# Nanobody substitutions against 2-hydroxymuconate tautomerase

A phenylalanine in a loop of Pseudomonas 2-hydroxymuconate tautomerase offers its aromatic ring to the nanobody (VHH) examined here. All structures and binding effects described below come from computation, and none was measured in the laboratory.

Target sequence: MRSVRSLREMPYIEVYDFAANVEQRRAATQEITDSLCAAYGISKDIVTLFFQRVEPDGYGHGGRFGAAAEAQRIFIKIHAYPRFDQMRRLAADAVTQAVVRAYGVPAEAIALYFIERPPSQVAHAGVLAGD

Starting nanobody: QVQLQESGGGLVQAGGSLRLSCAASGTIIRILANGWYRQAPGKEREFVAAILDGGGTAYADSVKGRFTISRDNAKNTVYLQMNSLKPEDTAVYYCAVNALGPGSDHVYDYWGQGTQVTVSS

This is the structural model for those sequences.
Amino acid sequence: MRSVRSLREMPYIEVYDFAANVEQRRAATQEITDSLCAAYGISKDIVTLFFQRVEPDGYGHGGRFGAAAEAQRIFIKIHAYPRFDQMRRLAADAVTQAVVRAYGVPAEAIALYFIERPPSQVAHAGVLAGD
Amino acid sequence: QVQLQESGGGLVQAGGSLRLSCAASGTIIRILANGWYRQAPGKEREFVAAILDGGGTAYADSVKGRFTISRDNAKNTVYLQMNSLKPEDTAVYYCAVNALGPGSDHVYDYWGQGTQVTVSS
């Protein structure tokens, strides 16, 4: 039995940003994608980014709401298949620096969450990737 | 339940080459990635290279251009071709597999026993 079916990965990234302009998002798209691809050994052609603008009445931090939440944090979720720990460490550093460059914010304002799913929990065109 | 066996380590002069092999056996499971790590005396284990199920590769900066990971699916074997070796490459090299566990949705890291590579001046 042949067992060389590709596990067809389609990673995606959610970026929660604040009052970002088109140029910041254009730079973020290029730099985040390139950074993840280098760390994860993947082609940019399979990576998707979604940007979600956080309005003042949709944000809280430190128990403070809206404009009173002074330290705005850019949260990023990276959805991909599991990786070796060191690959995630490389991605964490590289993607954080990409966001620093694109948005002009300090690294301390950036949080990354890695949401790893095995192929058995991912479907493409109605078919589980682990099938 | 995957068993990993490294081979090909040894003593080599700086500038030389070695080819490490990692043969996988045991329960056949769904492999997401094969990889190589290394650990020098007094240092933490560090990432060297990985090859994904789809064939894409990733390398640590310190080995890019000198090391090549490859996989022979017919032999269930992963290779690390190491060229232009430096004394800094001296370490125990471990092969690793990132794969689904038997009968499980969980992904685990499986490790070999390690093979010594020593690069002399």

Numbering runs sequentially along each chain rather than following an antibody scheme. The ring, the target's Phe84, is surrounded by the binder's Ala33, Tyr37, Ala50, Ala96, Asn98 and Asp109. Beside it lie the target's Pro82 and Arg83 and a helix bearing Gln86, Met87 and Leu90. Each variant is made from the baseline, the best design so far, and compared with it.

## A33W

The binder's Ala33, in CDR1, rests against the target's Phe84. Replacing it with tryptophan is predicted to diminish binding. The complex cannot be modelled reliably, so the new contacts are unknown, but an indole is probably too large for a space that a methyl group fills.

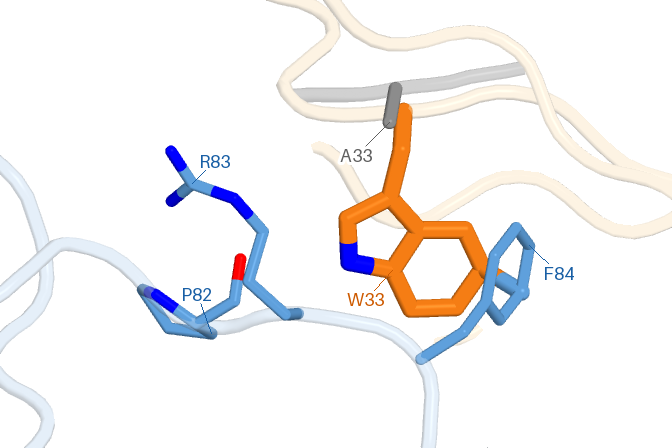
The A33W site with the target's Pro82, Arg83 and Phe84; close-ups show the old side chain in gray, the new one in orange and target residues in blue. The close-ups each come from a single predicted structure, whose polar contacts are dashed; the text follows the consensus of the predictions, so the two can differ.

## A96F

Ala96, at the base of the binder's CDR3, also touches the target's Phe84. The phenylalanine variant is expected to be a weaker binder, and its placement on the target is uncertain. Aromatic rings can pair favorably, but this one may occupy the room that Phe84 needs.

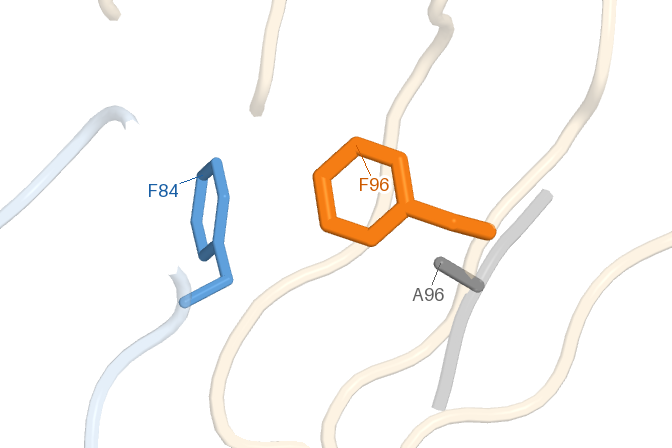
A96F shown with the target's Phe84.

## N98S/L100I

In the binder's CDR3, Asn98 lies against the target's Phe84, while Leu100 only grazes its Pro118. With serine and isoleucine in their places, predicted affinity falls. No dependable binding arrangement emerges. Serine may offer the ring too little surface, although the two substitutions cannot be separated.

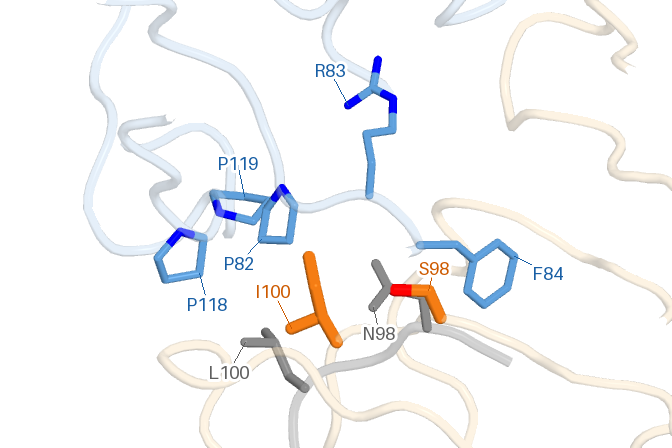
N98S/L100I near the target's Pro82, Arg83, Phe84, Pro118 and Pro119.

## L32Y/D53Q

The binder's Leu32, in CDR1, contacts the target's Leu7, Pro82 and Pro119. Asp53, in CDR2, lies against the same leucine and hydrogen-bonds to its backbone. Introducing tyrosine and glutamine, respectively, is predicted to be harmful. The model does not settle on a trustworthy complex; crowding by the ring and loss of the aspartate's hydrogen bond are both plausible causes.

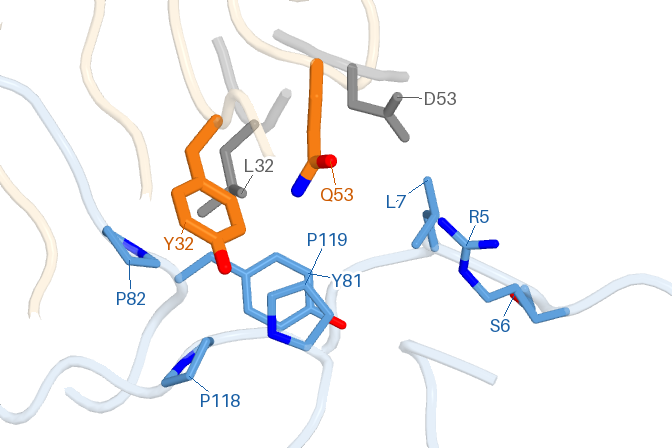
L32Y/D53Q with target residues including Leu7, Pro82 and Pro119.

## N98I

Here the binder's Asn98, a polar neighbor of the target's Phe84, becomes isoleucine. Computed binding goes up, and the variant becomes the baseline.

Ile98 packs against the target's Pro82 and Arg83 as well as Phe84. The binder's Leu100 also meets the target's Pro119, while its Asp109 leaves Phe84. A branched hydrocarbon probably suits this largely nonpolar surface better than an amide, which is costly to strip of water.

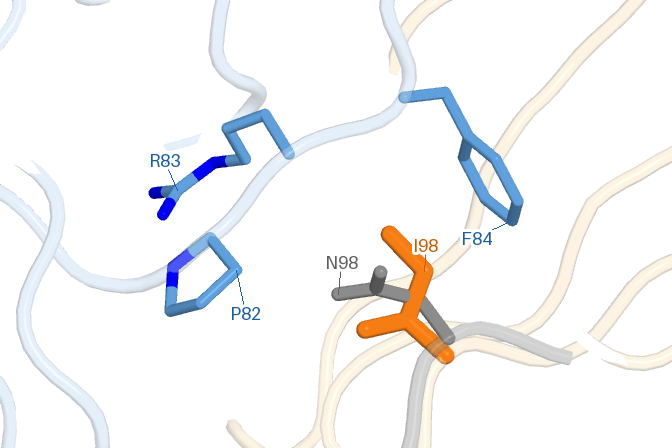
N98I beside the target's Pro82, Arg83 and Phe84.

## A33R/G35D

The binder's Ala33 touches the target's Phe84, and nearby Gly35 just reaches it. Converting them to arginine and aspartate is predicted to diminish binding sharply. Although no reliable complex is obtained, both substitutions would bring bulk and charge close to the ring, where there is probably little space or water to accommodate them.

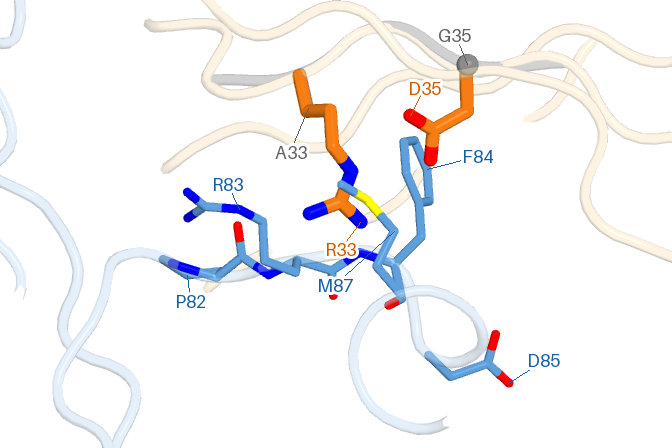
A33R/G35D laid onto the earlier design's pose, with the target's Pro82, Arg83, Phe84, Asp85 and Met87.

## A33W/I98T

Tryptophan replaces the binder's Ala33, next to the target's Phe84, and threonine replaces Ile98, which spans the target's Pro82, Arg83 and Phe84. The variant is expected to be a much weaker binder. Its contacts cannot be assigned with confidence. A33W was already unfavorable alone, and the smaller, more polar threonine may also surrender the packing that isoleucine provided.

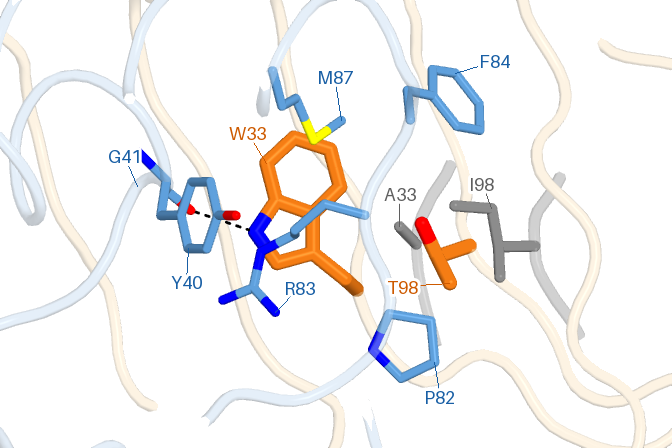
A33W/I98T with target residues including Pro82, Arg83, Phe84 and Met87.

## A58V

Ala58, in the binder's CDR2, makes only glancing contact with the target's Ala38, Ala39, Gly41 and Met87. With valine here, predicted affinity rises substantially, and A58V joins N98I in the baseline.

Val58 sits against the target's Ala39 and Met87, which belong to separate helices. Its added methyl groups appear to fill a shallow hydrophobic gap that alanine leaves open.

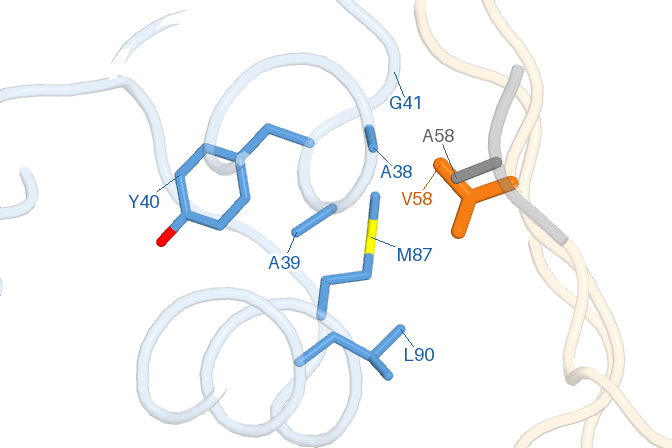
A58V among the target's Ala38, Ala39, Tyr40, Gly41, Met87 and Leu90.

## R30S/A50W

The binder's Arg30, in CDR1, lies along the target's Val4 and Leu7 and hydrogen-bonds to the backbone of its Arg5. Ala50, in CDR2, touches the target's Phe84 and Met87. When they become serine and tryptophan, computed binding goes down steeply.

Ser30 keeps only the Leu7 contact. Trp50 meets the target's Tyr40 and Met87 but not Phe84, and the binder's Phe47 gains the target's Leu90. The indole may disturb the fit around Phe84, though a cost from serine cannot be excluded.

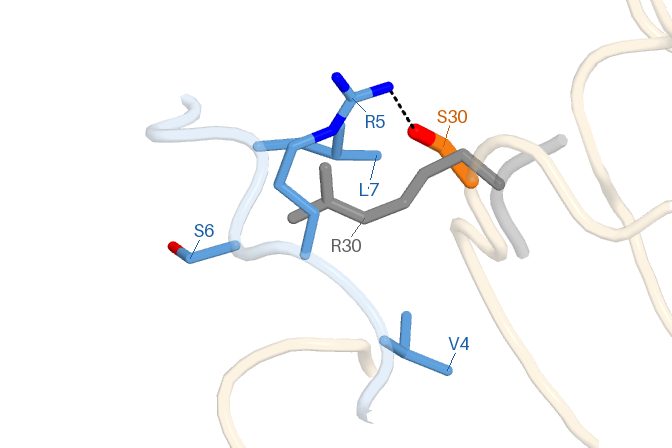
R30S beside the target's Val4, Arg5, Ser6 and Leu7.

## L52N

Leu52, in the binder's CDR2, packs against the target's Arg83 and Met87. Asparagine is predicted to be harmless but no improvement, so leucine stays. Asn52 gives up that packing and hydrogen-bonds to the backbone of the target's Tyr40 and Gly41. The two kinds of interaction seem to be of similar value here.

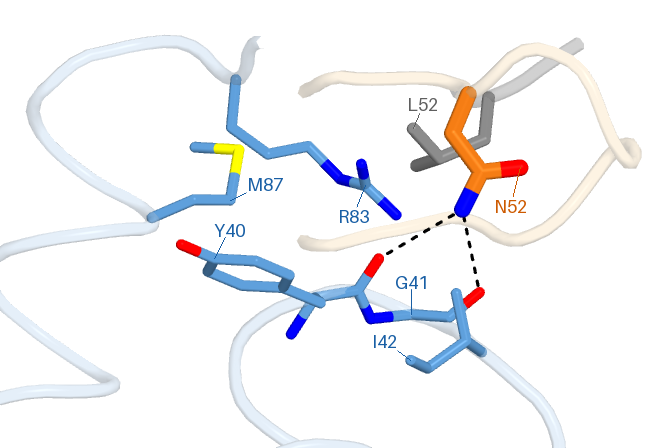
L52N with the target's Tyr40, Gly41, Ile42, Arg83 and Met87.

## L32M/V97E

Methionine replaces the binder's Leu32, which contacts the target's Leu7, Pro82 and Pro119, and glutamate replaces Val97 in CDR3, which skims the target's Phe84. Predicted affinity is essentially unchanged, and neither substitution is kept.

Met32 adds the target's Tyr81, Glu97 forms a salt bridge with its Arg2, and the binder's Ile28 and Ile29 engage its Met1 and Ser3. However, the binder's Ala33 loses Phe84, and its Arg30 approaches the like-charged target Arg5. These changes may cancel, and interactions with a probably mobile chain end may be worth little.

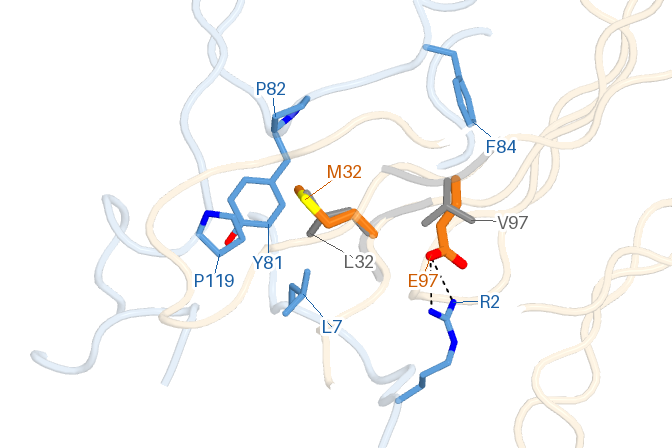
L32M/V97E with the target's Arg2, Leu7, Tyr81, Pro82, Phe84 and Pro119.

## L52Y

The binder's Leu52, lying on the target's Arg83 and Met87, is changed to tyrosine. This substitution is predicted to be harmful. Tyr52 retains both partners, but the binder's Ala50 loses Met87, suggesting that the larger ring props the neighboring surfaces apart.

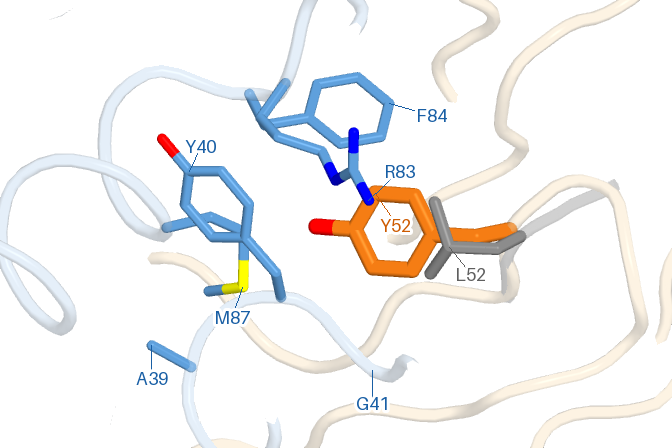
L52Y near target residues including Tyr40, Arg83, Phe84 and Met87.

## D53T/T57G

In the baseline, the binder's Asp53 hydrogen-bonds to the target's Ser6 and to the backbone of its Leu7, against which it also packs. Thr57, likewise in CDR2, brushes the target's Gly41. With threonine at 53 and glycine at 57, predicted affinity falls.

Neither new residue holds a steady contact. New hydrogen bonds, from the binder's Arg30 and Gly56 to the backbone of the target's Gly130 and Gly41 respectively, do not make up the difference. Losing the aspartate is the likelier cause, although glycine may also loosen the loop.

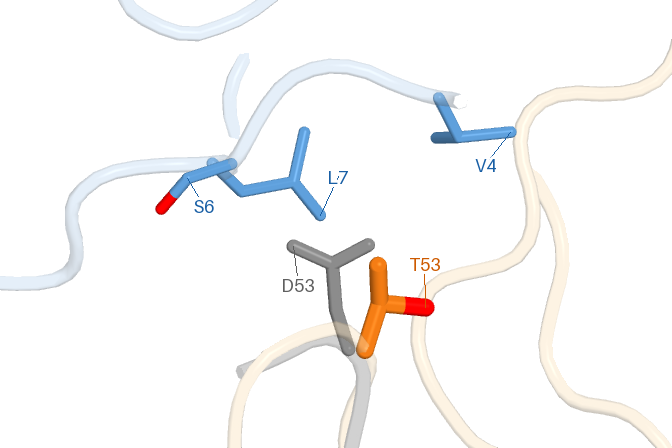
D53T beside the target's Val4, Ser6 and Leu7.

## L32M

Methionine alone now replaces the binder's Leu32, the neighbor of the target's Leu7, Pro82 and Pro119. Computed binding stays about level, and the baseline stands. Met32 preserves those contacts and reaches the target's Tyr81, so either aliphatic chain appears adequate. The result also implies that V97E brought little net benefit earlier, despite its salt bridge.

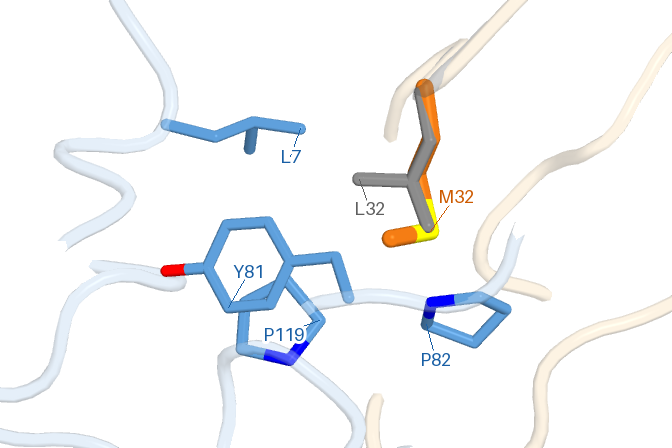
L32M with the target's Leu7, Tyr81, Pro82 and Pro119.

## L52Y/V58I

The binder's Leu52 touches the target's Arg83 and Met87, and Val58 touches its Ala39 and Met87. The variant carrying tyrosine and isoleucine at these positions is expected to be a far weaker binder.

Both new residues extend to the target's Tyr40, and Ile58 also to Gly41, while the binder's Ala50 again loses Met87. Because the decline exceeds that for L52Y alone, isoleucine probably adds crowding, at least alongside tyrosine.

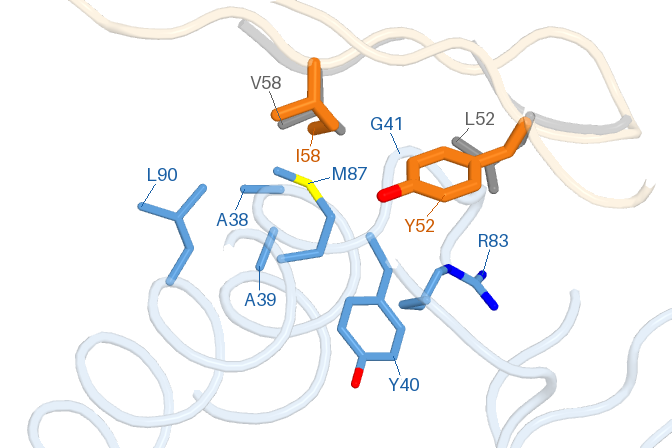
L52Y/V58I with target residues including Ala39, Tyr40, Gly41, Arg83 and Met87.

## N34G

Asn34, in the binder's CDR1, has only a marginal contact with the target's Phe84. Glycine is predicted to be neutral and is not adopted. Gly34 remains just as peripheral, and the binder's Phe47 loses the target's Met87. The asparagine side chain apparently contributes little to the interface.

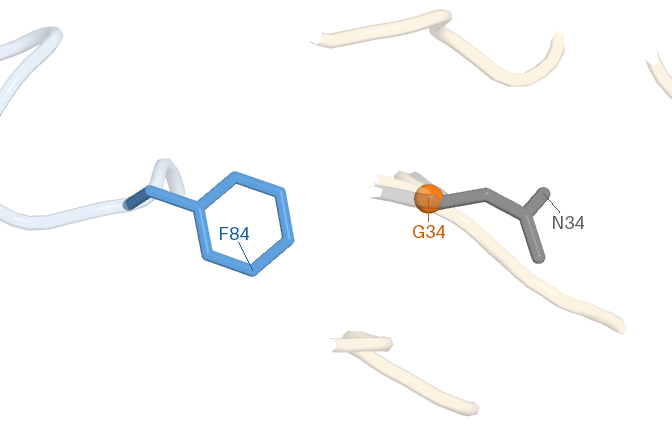
N34G beside the target's Phe84.

## L52Q/V58M

Glutamine replaces the binder's Leu52, on the target's Arg83 and Met87, and methionine replaces Val58, between the target's Ala39 and Met87. Computed binding goes down markedly.

Gln52 keeps leucine's partners, whereas Met58 abandons Ala39 for the target's Leu90, and the binder's Phe47 loses Met87. A long, flexible chain may fit the gap less well than valine, but glutamine could share responsibility.

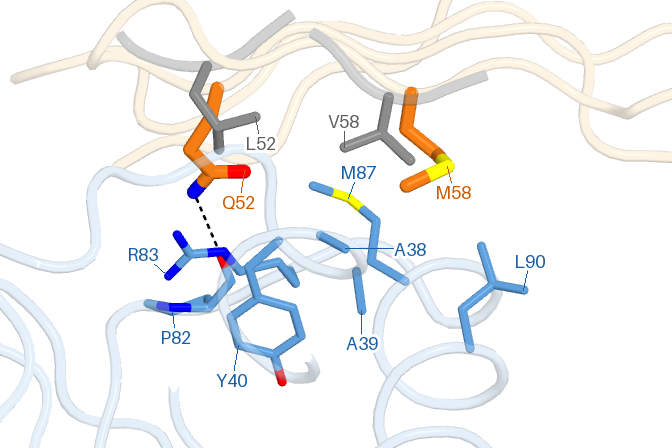
L52Q/V58M with target residues including Ala39, Arg83, Met87 and Leu90.

## R30L/L52I

The binder's Arg30, which contacts the target's Val4 and Leu7 and hydrogen-bonds to its Arg5 backbone, becomes leucine. Leu52, on the target's Arg83 and Met87, becomes isoleucine. The pair is predicted to boost binding and enters the baseline.

Leu30 keeps only Leu7, and Ile52 only Arg83, so the contacts do not explain the gain. Removing a positive charge near the target's arginine-rich N-terminus may help, but neither substitution is tested alone.

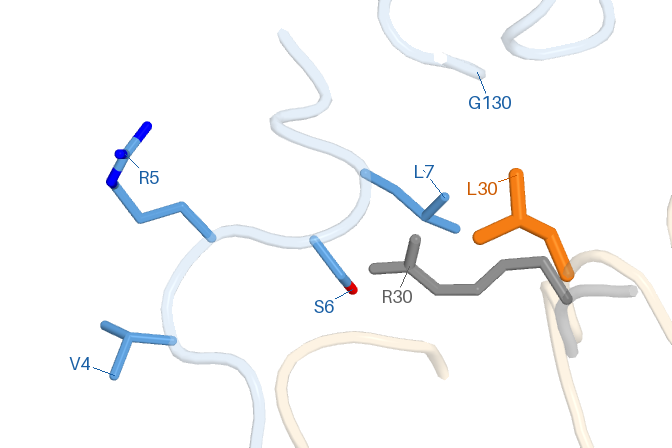
R30L with the target's Val4, Arg5, Ser6, Leu7 and Gly130.

## The resulting design

The best design carries R30L/L52I/A58V/N98I. It is expected to be a much stronger binder than the starting nanobody, and its interface is modelled with confidence.

Final sequence: QVQLQESGGGLVQAGGSLRLSCAASGTIILILANGWYRQAPGKEREFVAAIIDGGGTVYADSVKGRFTISRDNAKNTVYLQMNSLKPEDTAVYYCAVIALGPGSDHVYDYWGQGTQVTVSS

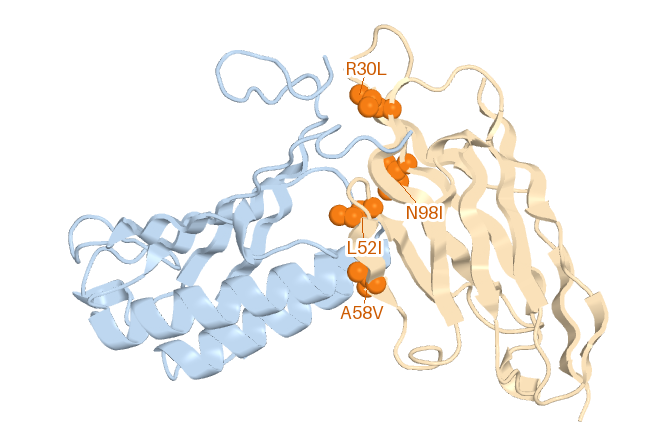
The final complex, with the target in pale blue, the binder in pale orange and the side chains that differ from the start as orange spheres.

## What the target asks of a binder

The predictions favor a close, mostly nonpolar enclosure for the target's Phe84. The binder's Ala33, Ala50 and Ala96 leave room for the ring, Tyr37 lines it, and Ile98 covers it together with the target's Pro82 and Arg83. Variants with large or charged side chains at these alanines, or small polar ones at 98, all have lower predicted affinity, though several include a second substitution.

Near the target's Met87, the predictions favor a compact hydrophobe at binder position 58, supported by Phe47. Valine gives the largest computed gain of any single substitution, whereas isoleucine and methionine, tested only in pairs, fare poorly. Binder position 52, against the target's Arg83, accepts leucine, isoleucine or asparagine, while tyrosine is disfavored.

At the periphery, the favored arrangement keeps the binder's Asp53 bonded to the backbone of the target's Leu7, with Leu30 against that residue's side chain. Leucine or methionine at binder position 32 covers the target's Pro82 and Pro119, and the binder's Val107 and Asp105 meet the target's Pro118 and Ser120, respectively. Overall, the predictions favor filling small gaps with modest aliphatic side chains and avoiding added aromatic bulk or buried charge around the target's Phe84 and Met87.